The binder, an 81-residue helical miniprotein, covered a patch of β-strands and flanking loops on an EfeO-type cupredoxin-like domain-containing protein from Myxococcia. All structures and binding outcomes here came from computation, and none is an experimental finding.

Target sequence: MRTTNGSRTRARSALALVALIAAAVGCHGPMHGGHHGFTSDTGTIQVVTTEIGGKNVFIPSTIVVTSGHPVKLSIFNTTDVPHGFAIPALNVAEVLPAKAEHEIELPALEGHQVLQIKCHLHEKHRTATLVVLPAREGH

Starting binder: QNFNKKYRGNYSVDEGIRYIEEMRKLDAEEYKGIKPDEIDWELVESRIRSAAEQLRNFFGIDIPDEIVDKLIEEQKKRLRQ

The two are predicted to dock like this:
Amino acid sequence: MRTTNGSRTRARSALALVALIAAAVGCHGPMHGGHHGFTSDTGTIQVVTTEIGGKNVFIPSTIVVTSGHPVKLSIFNTTDVPHGFAIPALNVAEVLPAKAEHEIELPALEGHQVLQIKCHLHEKHRTATLVVLPAREGH
Amino acid sequence: QNFNKKYRGNYSVDEGIRYIEEMRKLDAEEYKGIKPDEIDWELVESRIRSAAEQLRNFFGIDIPDEIVDKLIEEQKKRLRQ
């Protein structure tokens, strides 16, 4: 999409991710361009597990949050088989039913963390990463 | 107050780069023992670009495209070794 005034730089791979997420969750998410990726107004983060090129993946494959508050995730499994959503460092392990949405709430997290998200049901499912930025407020 | 204001802190570009570097290390561990022709190179690239986009869009961390490209190329070189 290089005809837009949004100019060229913001539409690249993000366009493909937006199309995939919108199809999976049934709404347009602000995945690209001047706004957050997968976050709703209530702060619930949208995640999809799906198959691309014969590989099972999480989308987005990097999830960025801030510390100090619970984090809500809505995870839609687009595939015909169950998948796992596990964060071993947090003792989280949830089963995502086929063709269904599953909500998960993570506890308040400490900042400065980069944690692995994996499927505990399939070893070859590509992982994702949870990045926890330290919360910072104005004085 | 909209959600973006809650996440807009005073984060530096260097902090954003360090988080992507940590993500790259975890990703590299995942590819241990996987032959280069079996690596999903588009996913390798898209993970880094998606991280940079989220840092920019959610947290105002605007990592220059040149640096994002360098981070991607460094990861590809690492995984080919």

Each candidate was made from the best design so far, the incumbent, and compared with it.

## Candidate 1

This mutant combined tyrosine 31 to phenylalanine, glutamate 53 to glutamine and phenylalanine 58 to leucine; predicted binding was greatly diminished. In the binder, Tyr31 of helix 2 had rested against the target's Arg126, while in helix 3 Phe58 only grazed the target's His36 and Glu53 had no lasting partner. The candidate could not be placed reliably, and no single edit could be blamed.

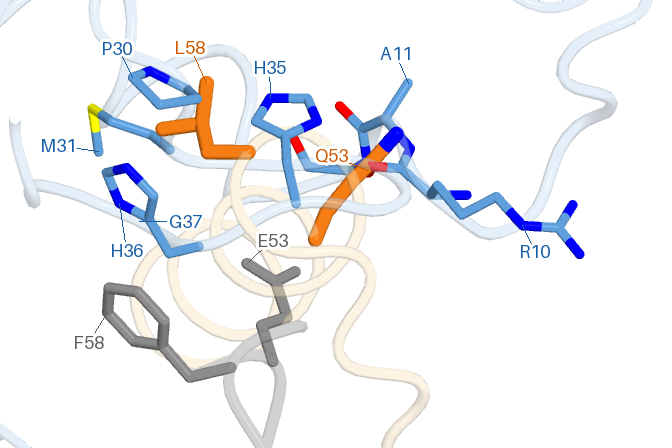
Phenylalanine 58 to leucine and glutamate 53 to glutamine near target Met31, His35 and His36, with old side chains gray, new ones orange and target residues blue. In every panel, a dashed line is a polar contact in that particular model; a bond that most other predictions lack is treated as absent in the text.

## Candidate 2

With tyrosine 7 to phenylalanine included, the binder was predicted to track the incumbent closely. This helix 1 position had lacked a stable partner. Without its hydroxyl, the ring lay against the target's Arg136 and Glu137, but the new contact brought no clear benefit, and the starting design stayed.

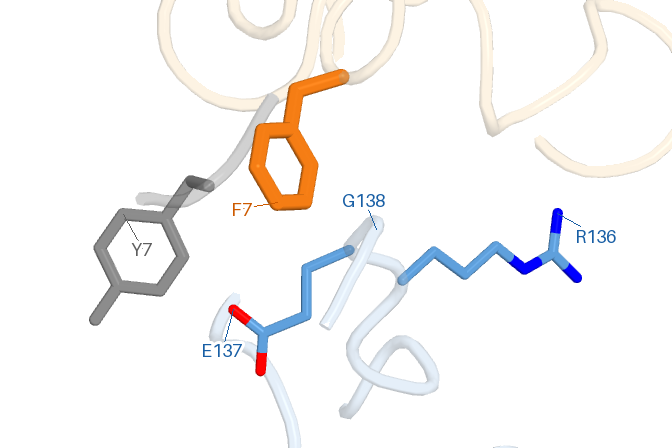
Tyrosine 7 to phenylalanine beside target Arg136, Glu137 and Gly138.

## Candidate 3

Phenylalanine 3 to histidine, arginine 47 to glutamate and asparagine 57 to glutamine were together predicted to be unfavorable. Binder Phe3 and Asn57 had made little or no contact, whereas Arg47 in helix 3 touched the target's Ser61 and hydrogen-bonded to its Thr127. Reversing the charge near target Arg126 might seem attractive, but the combination yielded no dependable pose.

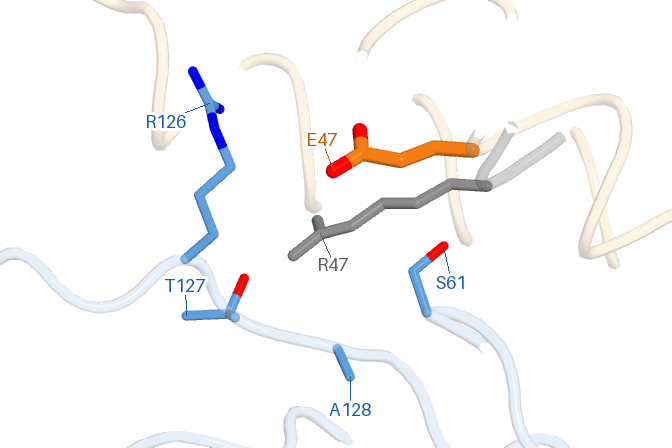
Arginine 47 to glutamate near target Ser61, Arg126 and Thr127.

## Candidate 4

With glutamate 22 to phenylalanine installed, the binder was modelled as far inferior. Glu22 in helix 2 had leaned on the target's Val114. A ring ought to suit valine, yet the placement became uncertain, perhaps because the site needed a slimmer, more flexible side chain.

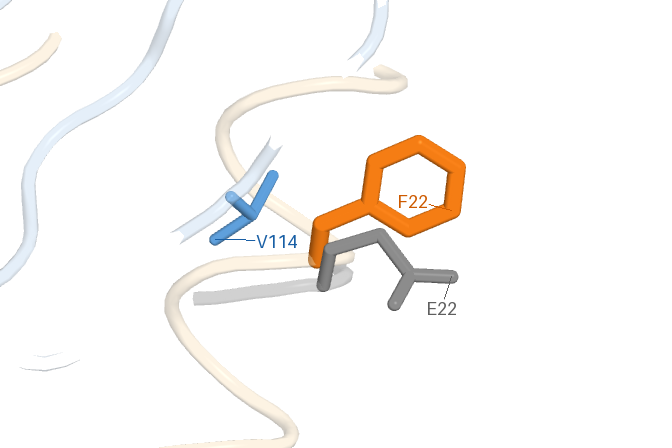
Glutamate 22 to phenylalanine beside target Val114.

## Candidate 5

Glutamate 30 to aspartate left the binder likely on par with the incumbent. In helix 2, Glu30 had formed a salt bridge with the target's Arg126 and hydrogen bonds with its Thr127. In a shifted pose, the shorter acid lost the bridge but bonded to target Gln116 and Thr127, which may have compensated. The edit was not kept.

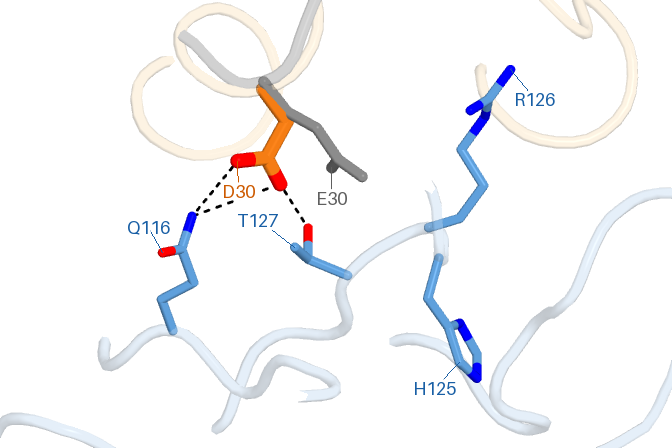
Glutamate 30 to aspartate among target Gln116, Arg126 and Thr127.

## Candidate 6

This mutant carried phenylalanine 3 to isoleucine, arginine 47 to glutamine and asparagine 57 to alanine; computed binding was diminished, and no trustworthy pose emerged. Like glutamate, glutamine removed the binder's positive charge near target Arg126 and shortened its reach toward Thr127. Both results suggested that Arg47 was useful, although neither isolated it.

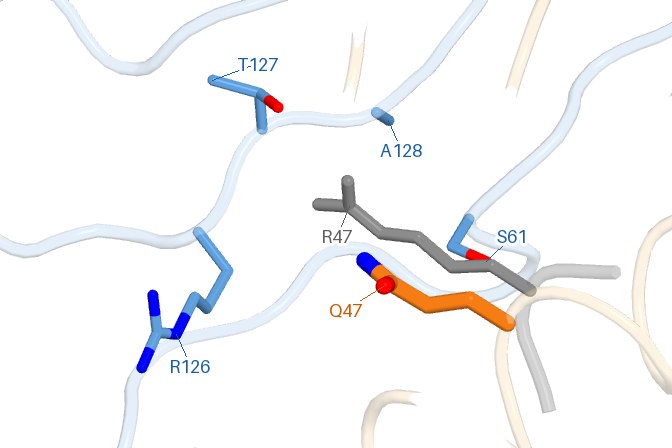
Arginine 47 to glutamine near target Ser61, Arg126 and Thr127.

## Candidate 7

With methionine 23 to serine, glutamate 38 to tyrosine and phenylalanine 59 to methionine included, the binder was expected to underperform the incumbent. Its Met23 had touched the target's Thr129, and its Phe59 had covered target Val64, Val65, Thr66 and Leu133; Glu38, in a loop, had no regular partner. The pose was unresolved. Lost nonpolar packing was a plausible cause, but the edits could not be separated.

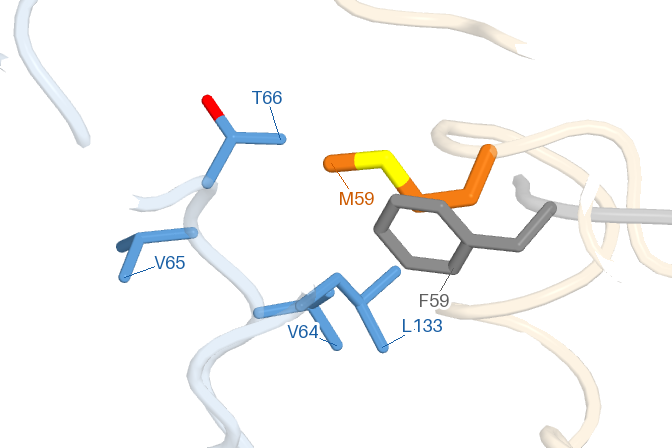
Phenylalanine 59 to methionine over target Val64, Val65, Thr66 and Leu133.

## Candidate 8

Tyrosine 19 to asparagine was predicted to be unfavorable. From helix 2, Tyr19 had hydrogen-bonded to the target's His112 and spread across its Val114, Val131 and Leu133. Asparagine, small and polar, probably could not cover that hydrophobic patch, and the binder found no convincing position.

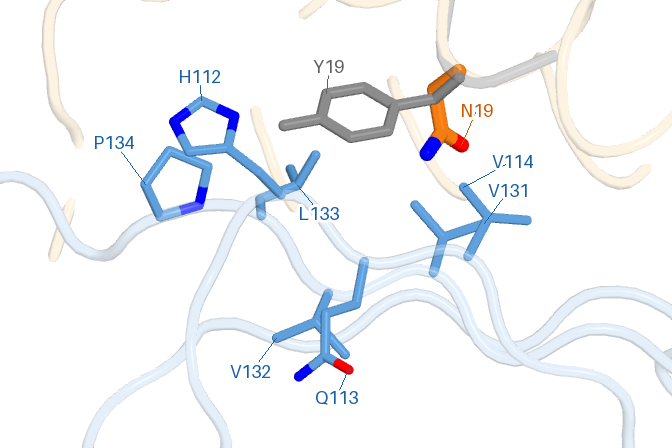
Tyrosine 19 to asparagine facing target His112, Val114, Val131 and Leu133.

## Candidate 9

With tyrosine 11 to tryptophan, glutamate 30 to methionine and tyrosine 31 to histidine installed, the binder was predicted to be much inferior. Its loop residue Tyr11 had nestled against target Leu133, Pro134 and Arg136, bonding to the Pro134 backbone. The edits removed that tyrosine's hydroxyl and altered binder residues that met target Arg126. With no reliable pose, their shares remained unknown.

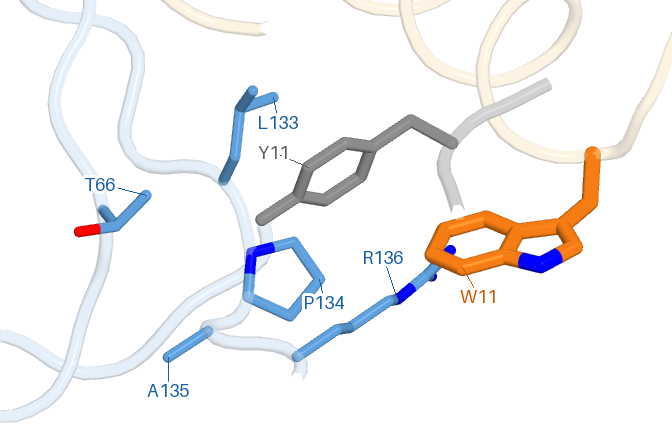
Tyrosine 11 to tryptophan beside target Leu133, Pro134 and Arg136.

## Candidate 10

Leucine 55 to proline gave what was likely a far poorer binder. Leu55 had sat against the target's Val64, and its replacement left the pose undetermined. Proline lacks the backbone hydrogen that helical bonding requires, so it may have distorted helix 3 as well as sacrificing the packing.

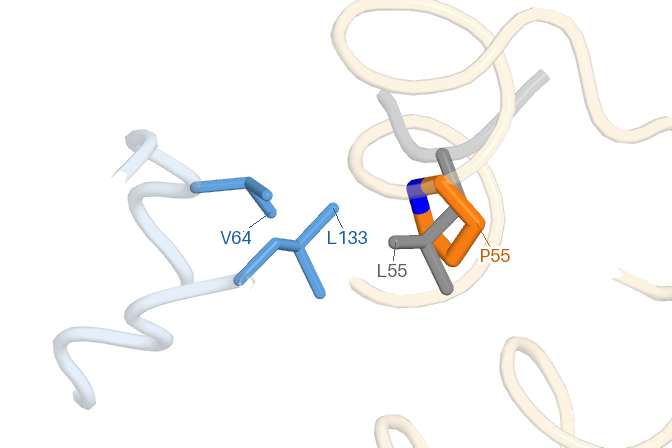
Leucine 55 to proline near target Val64 and Leu133.

## Candidate 11

This mutant changed arginine 18 to tyrosine; predicted binding was greatly enhanced. Arg18 in helix 2 had no consistent partner, whereas the new ring lay against the target's His112. The pose moved, and binder Tyr7 gained a hydrogen bond to target Thr66, so the benefit may have come from both ring packing and reseating. This became the incumbent.

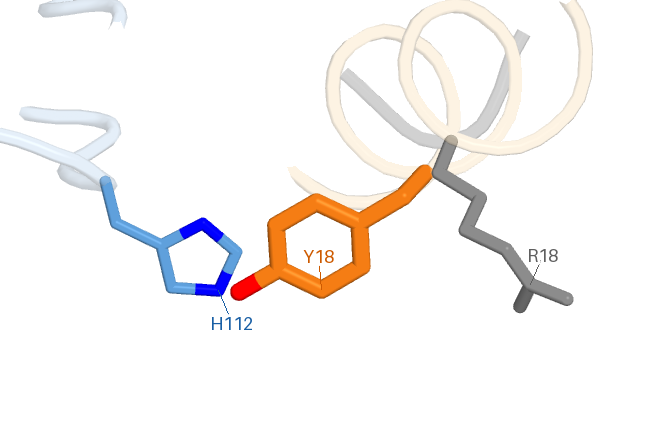
Arginine 18 to tyrosine beside target His112.

## Candidate 12

With phenylalanine 3 to proline, aspartate 27 to methionine and serine 46 to aspartate included, the binder was expected to outbind the incumbent. None of these positions made more than a glancing contact before or after, so local contacts did not explain the gain. As the pose shifted, binder Asp40 took over from Glu30 in the salt bridge to target Arg126, and binder Tyr7 left target Thr66. All three edits were carried forward.

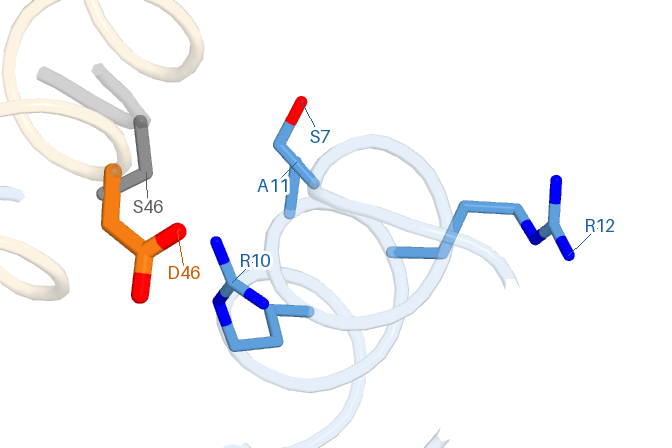
Serine 46 to aspartate near target Ser7, Arg10, Ala11 and Arg12.

## Candidate 13

Asparagine 10 to serine was computed to be strongly unfavorable. This loop position kept its backbone hydrogen bond to the target's Arg136, so the direct contact offered no explanation. However, the binder moved, and its Tyr19, Glu30 and Tyr31 lost contacts with target Val114, the Thr127 backbone and Arg126, respectively. Asparagine may have helped shape the loop.

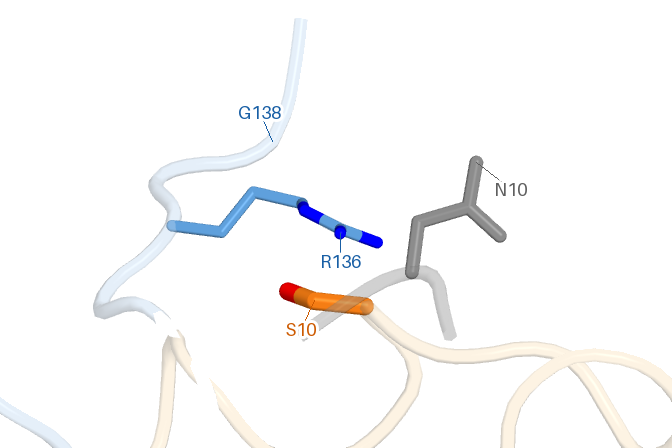
Asparagine 10 to serine near target Arg136 and Gly138.

## Candidate 14

With tyrosine 19 to glycine installed, the binder was modelled as far inferior. Glycine lost the bond to target His112 and scarcely reached Val114, Val131 and Leu133. Contacts gained elsewhere in the shifted pose did not make up for this. Together with the asparagine result, it suggested that this patch needed a large side chain.

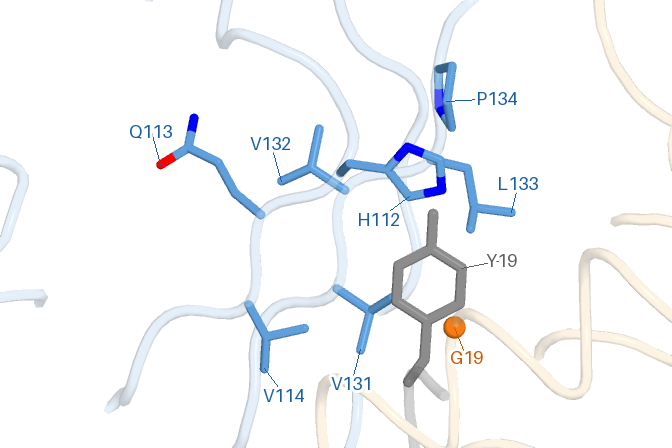
Tyrosine 19 to glycine facing target His112, Val114, Val131 and Leu133.

## Candidate 15

Methionine 23 to isoleucine gave what was likely a better binder. From helix 2, methionine had packed against the target's Thr129, while branched isoleucine also engaged Val114 and Val131, apparently fitting the nonpolar surface more fully. The pose adjusted, bringing binder Leu26 onto target Leu115 and binder Glu30 to target Gln116. This became the incumbent.

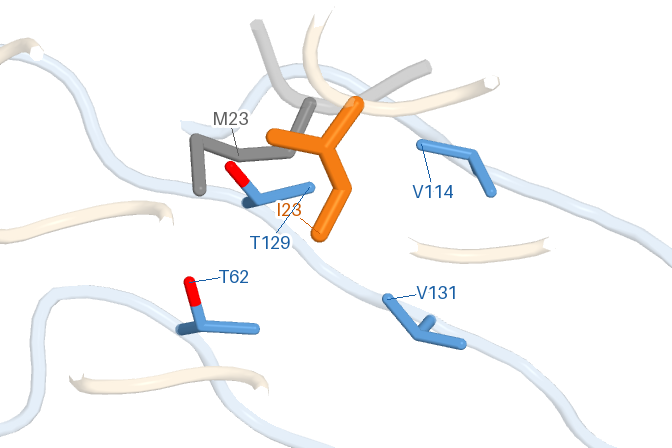
Methionine 23 to isoleucine among target Val114, Thr129 and Val131.

## Candidate 16

This mutant changed isoleucine 23 to histidine; predicted binding was sharply diminished. Histidine hydrogen-bonded to the target's Thr129 but gave up Val114 and Val131 as the binder shifted. The polar bond appeared to be a poor exchange for hydrophobic packing, and isoleucine stayed.

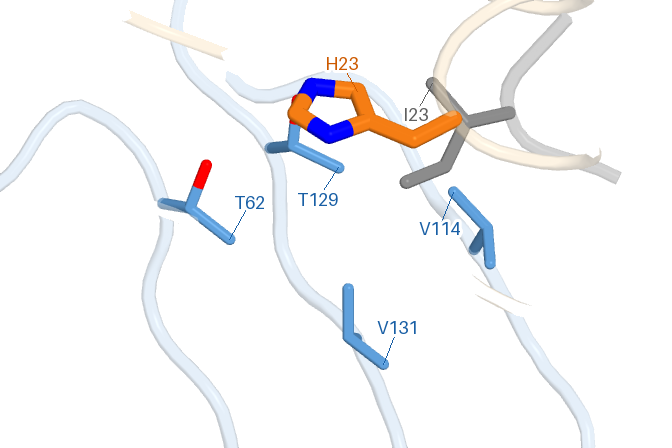
Isoleucine 23 to histidine among target Val114, Thr129 and Val131.

## Candidate 17

With leucine 55 to phenylalanine included, the binder was expected to underperform the incumbent. Leucine had by now been touching the target's Val64 and Leu133. The ring kept Val64 but traded Leu133 for Val131 in an altered pose. Since both side chains are hydrophobic, shape probably made the difference.

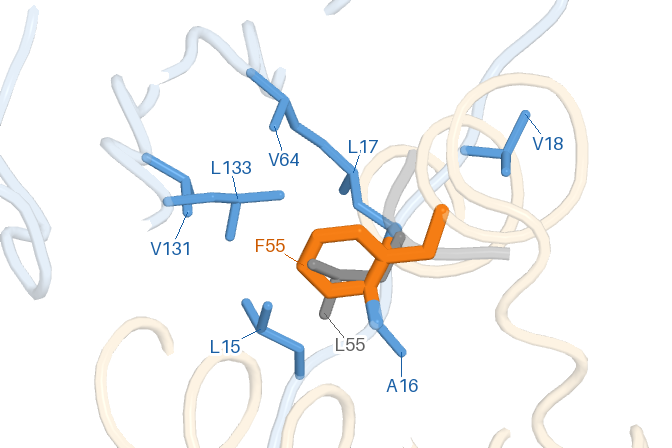
Leucine 55 to phenylalanine near target Val64, Val131 and Leu133.

## Candidate 18

Leucine 43 to asparagine was predicted to be favorable. In helix 3, leucine had simply rested on the target's Arg126. Asparagine kept that contact and added hydrogen bonds to the backbone and side chain of target Thr127, so an amide seemed better suited to this polar loop. The pose shifted, binder Arg47 bonded to the backbone of target Ala128, and the edit was kept.

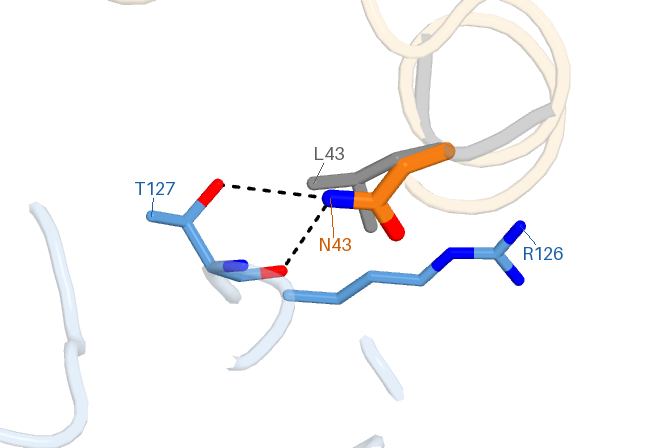
Leucine 43 to asparagine beside target Arg126 and Thr127.

## What the predictions favored

Candidate 18 was the best design overall, with a confidently modelled interface and far better predicted binding than the start. It carried Pro3, Tyr18, Ile23, Met27, Asn43 and Asp46 as its changes.

Final binder: QNPNKKYRGNYSVDEGIYYIEEIRKLMAEEYKGIKPDEIDWENVEDRIRSAAEQLRNFFGIDIPDEIVDKLIEEQKKRLRQ

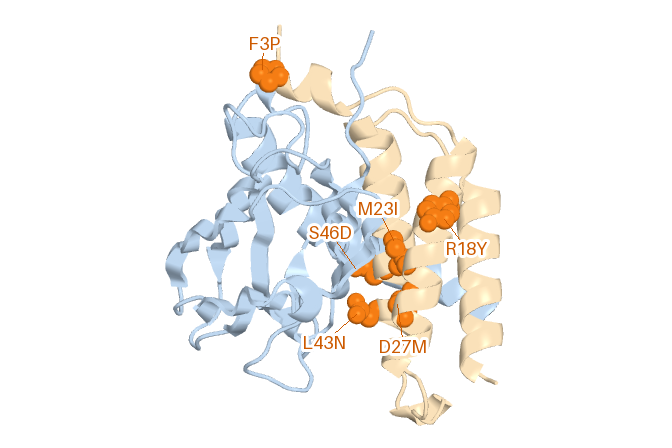
The final complex, with the target pale blue, the binder pale orange and side chains that differ from the start as orange spheres.

On the target's strands, the predictions favored well-fitted nonpolar cover. Binder Tyr19 spanned target His112, Val131 and Leu133, Ile23 met Val114, Thr129 and Val131, and Leu55 sat on Val64, with Phe59 alongside, though that residue was never tested alone. Tyrosine was also favored at binder position 18, although its contact with target His112 did not persist in the final model.

At the loops, the models favored polar partners. Binder Asn43 and Arg47 bonded to target Thr127, while binder Asp40 and Glu42 paired with target Arg126. Around target Arg136, the binder offered the Asn10 backbone, the Tyr11 ring and the Glu15 carboxylate.

The predictions argued against small residues at binder position 19, histidine at 23, phenylalanine at 22 or 55, proline at 55 and serine at 10. Replacing Arg47 also called for caution, though it was only ever changed alongside other residues.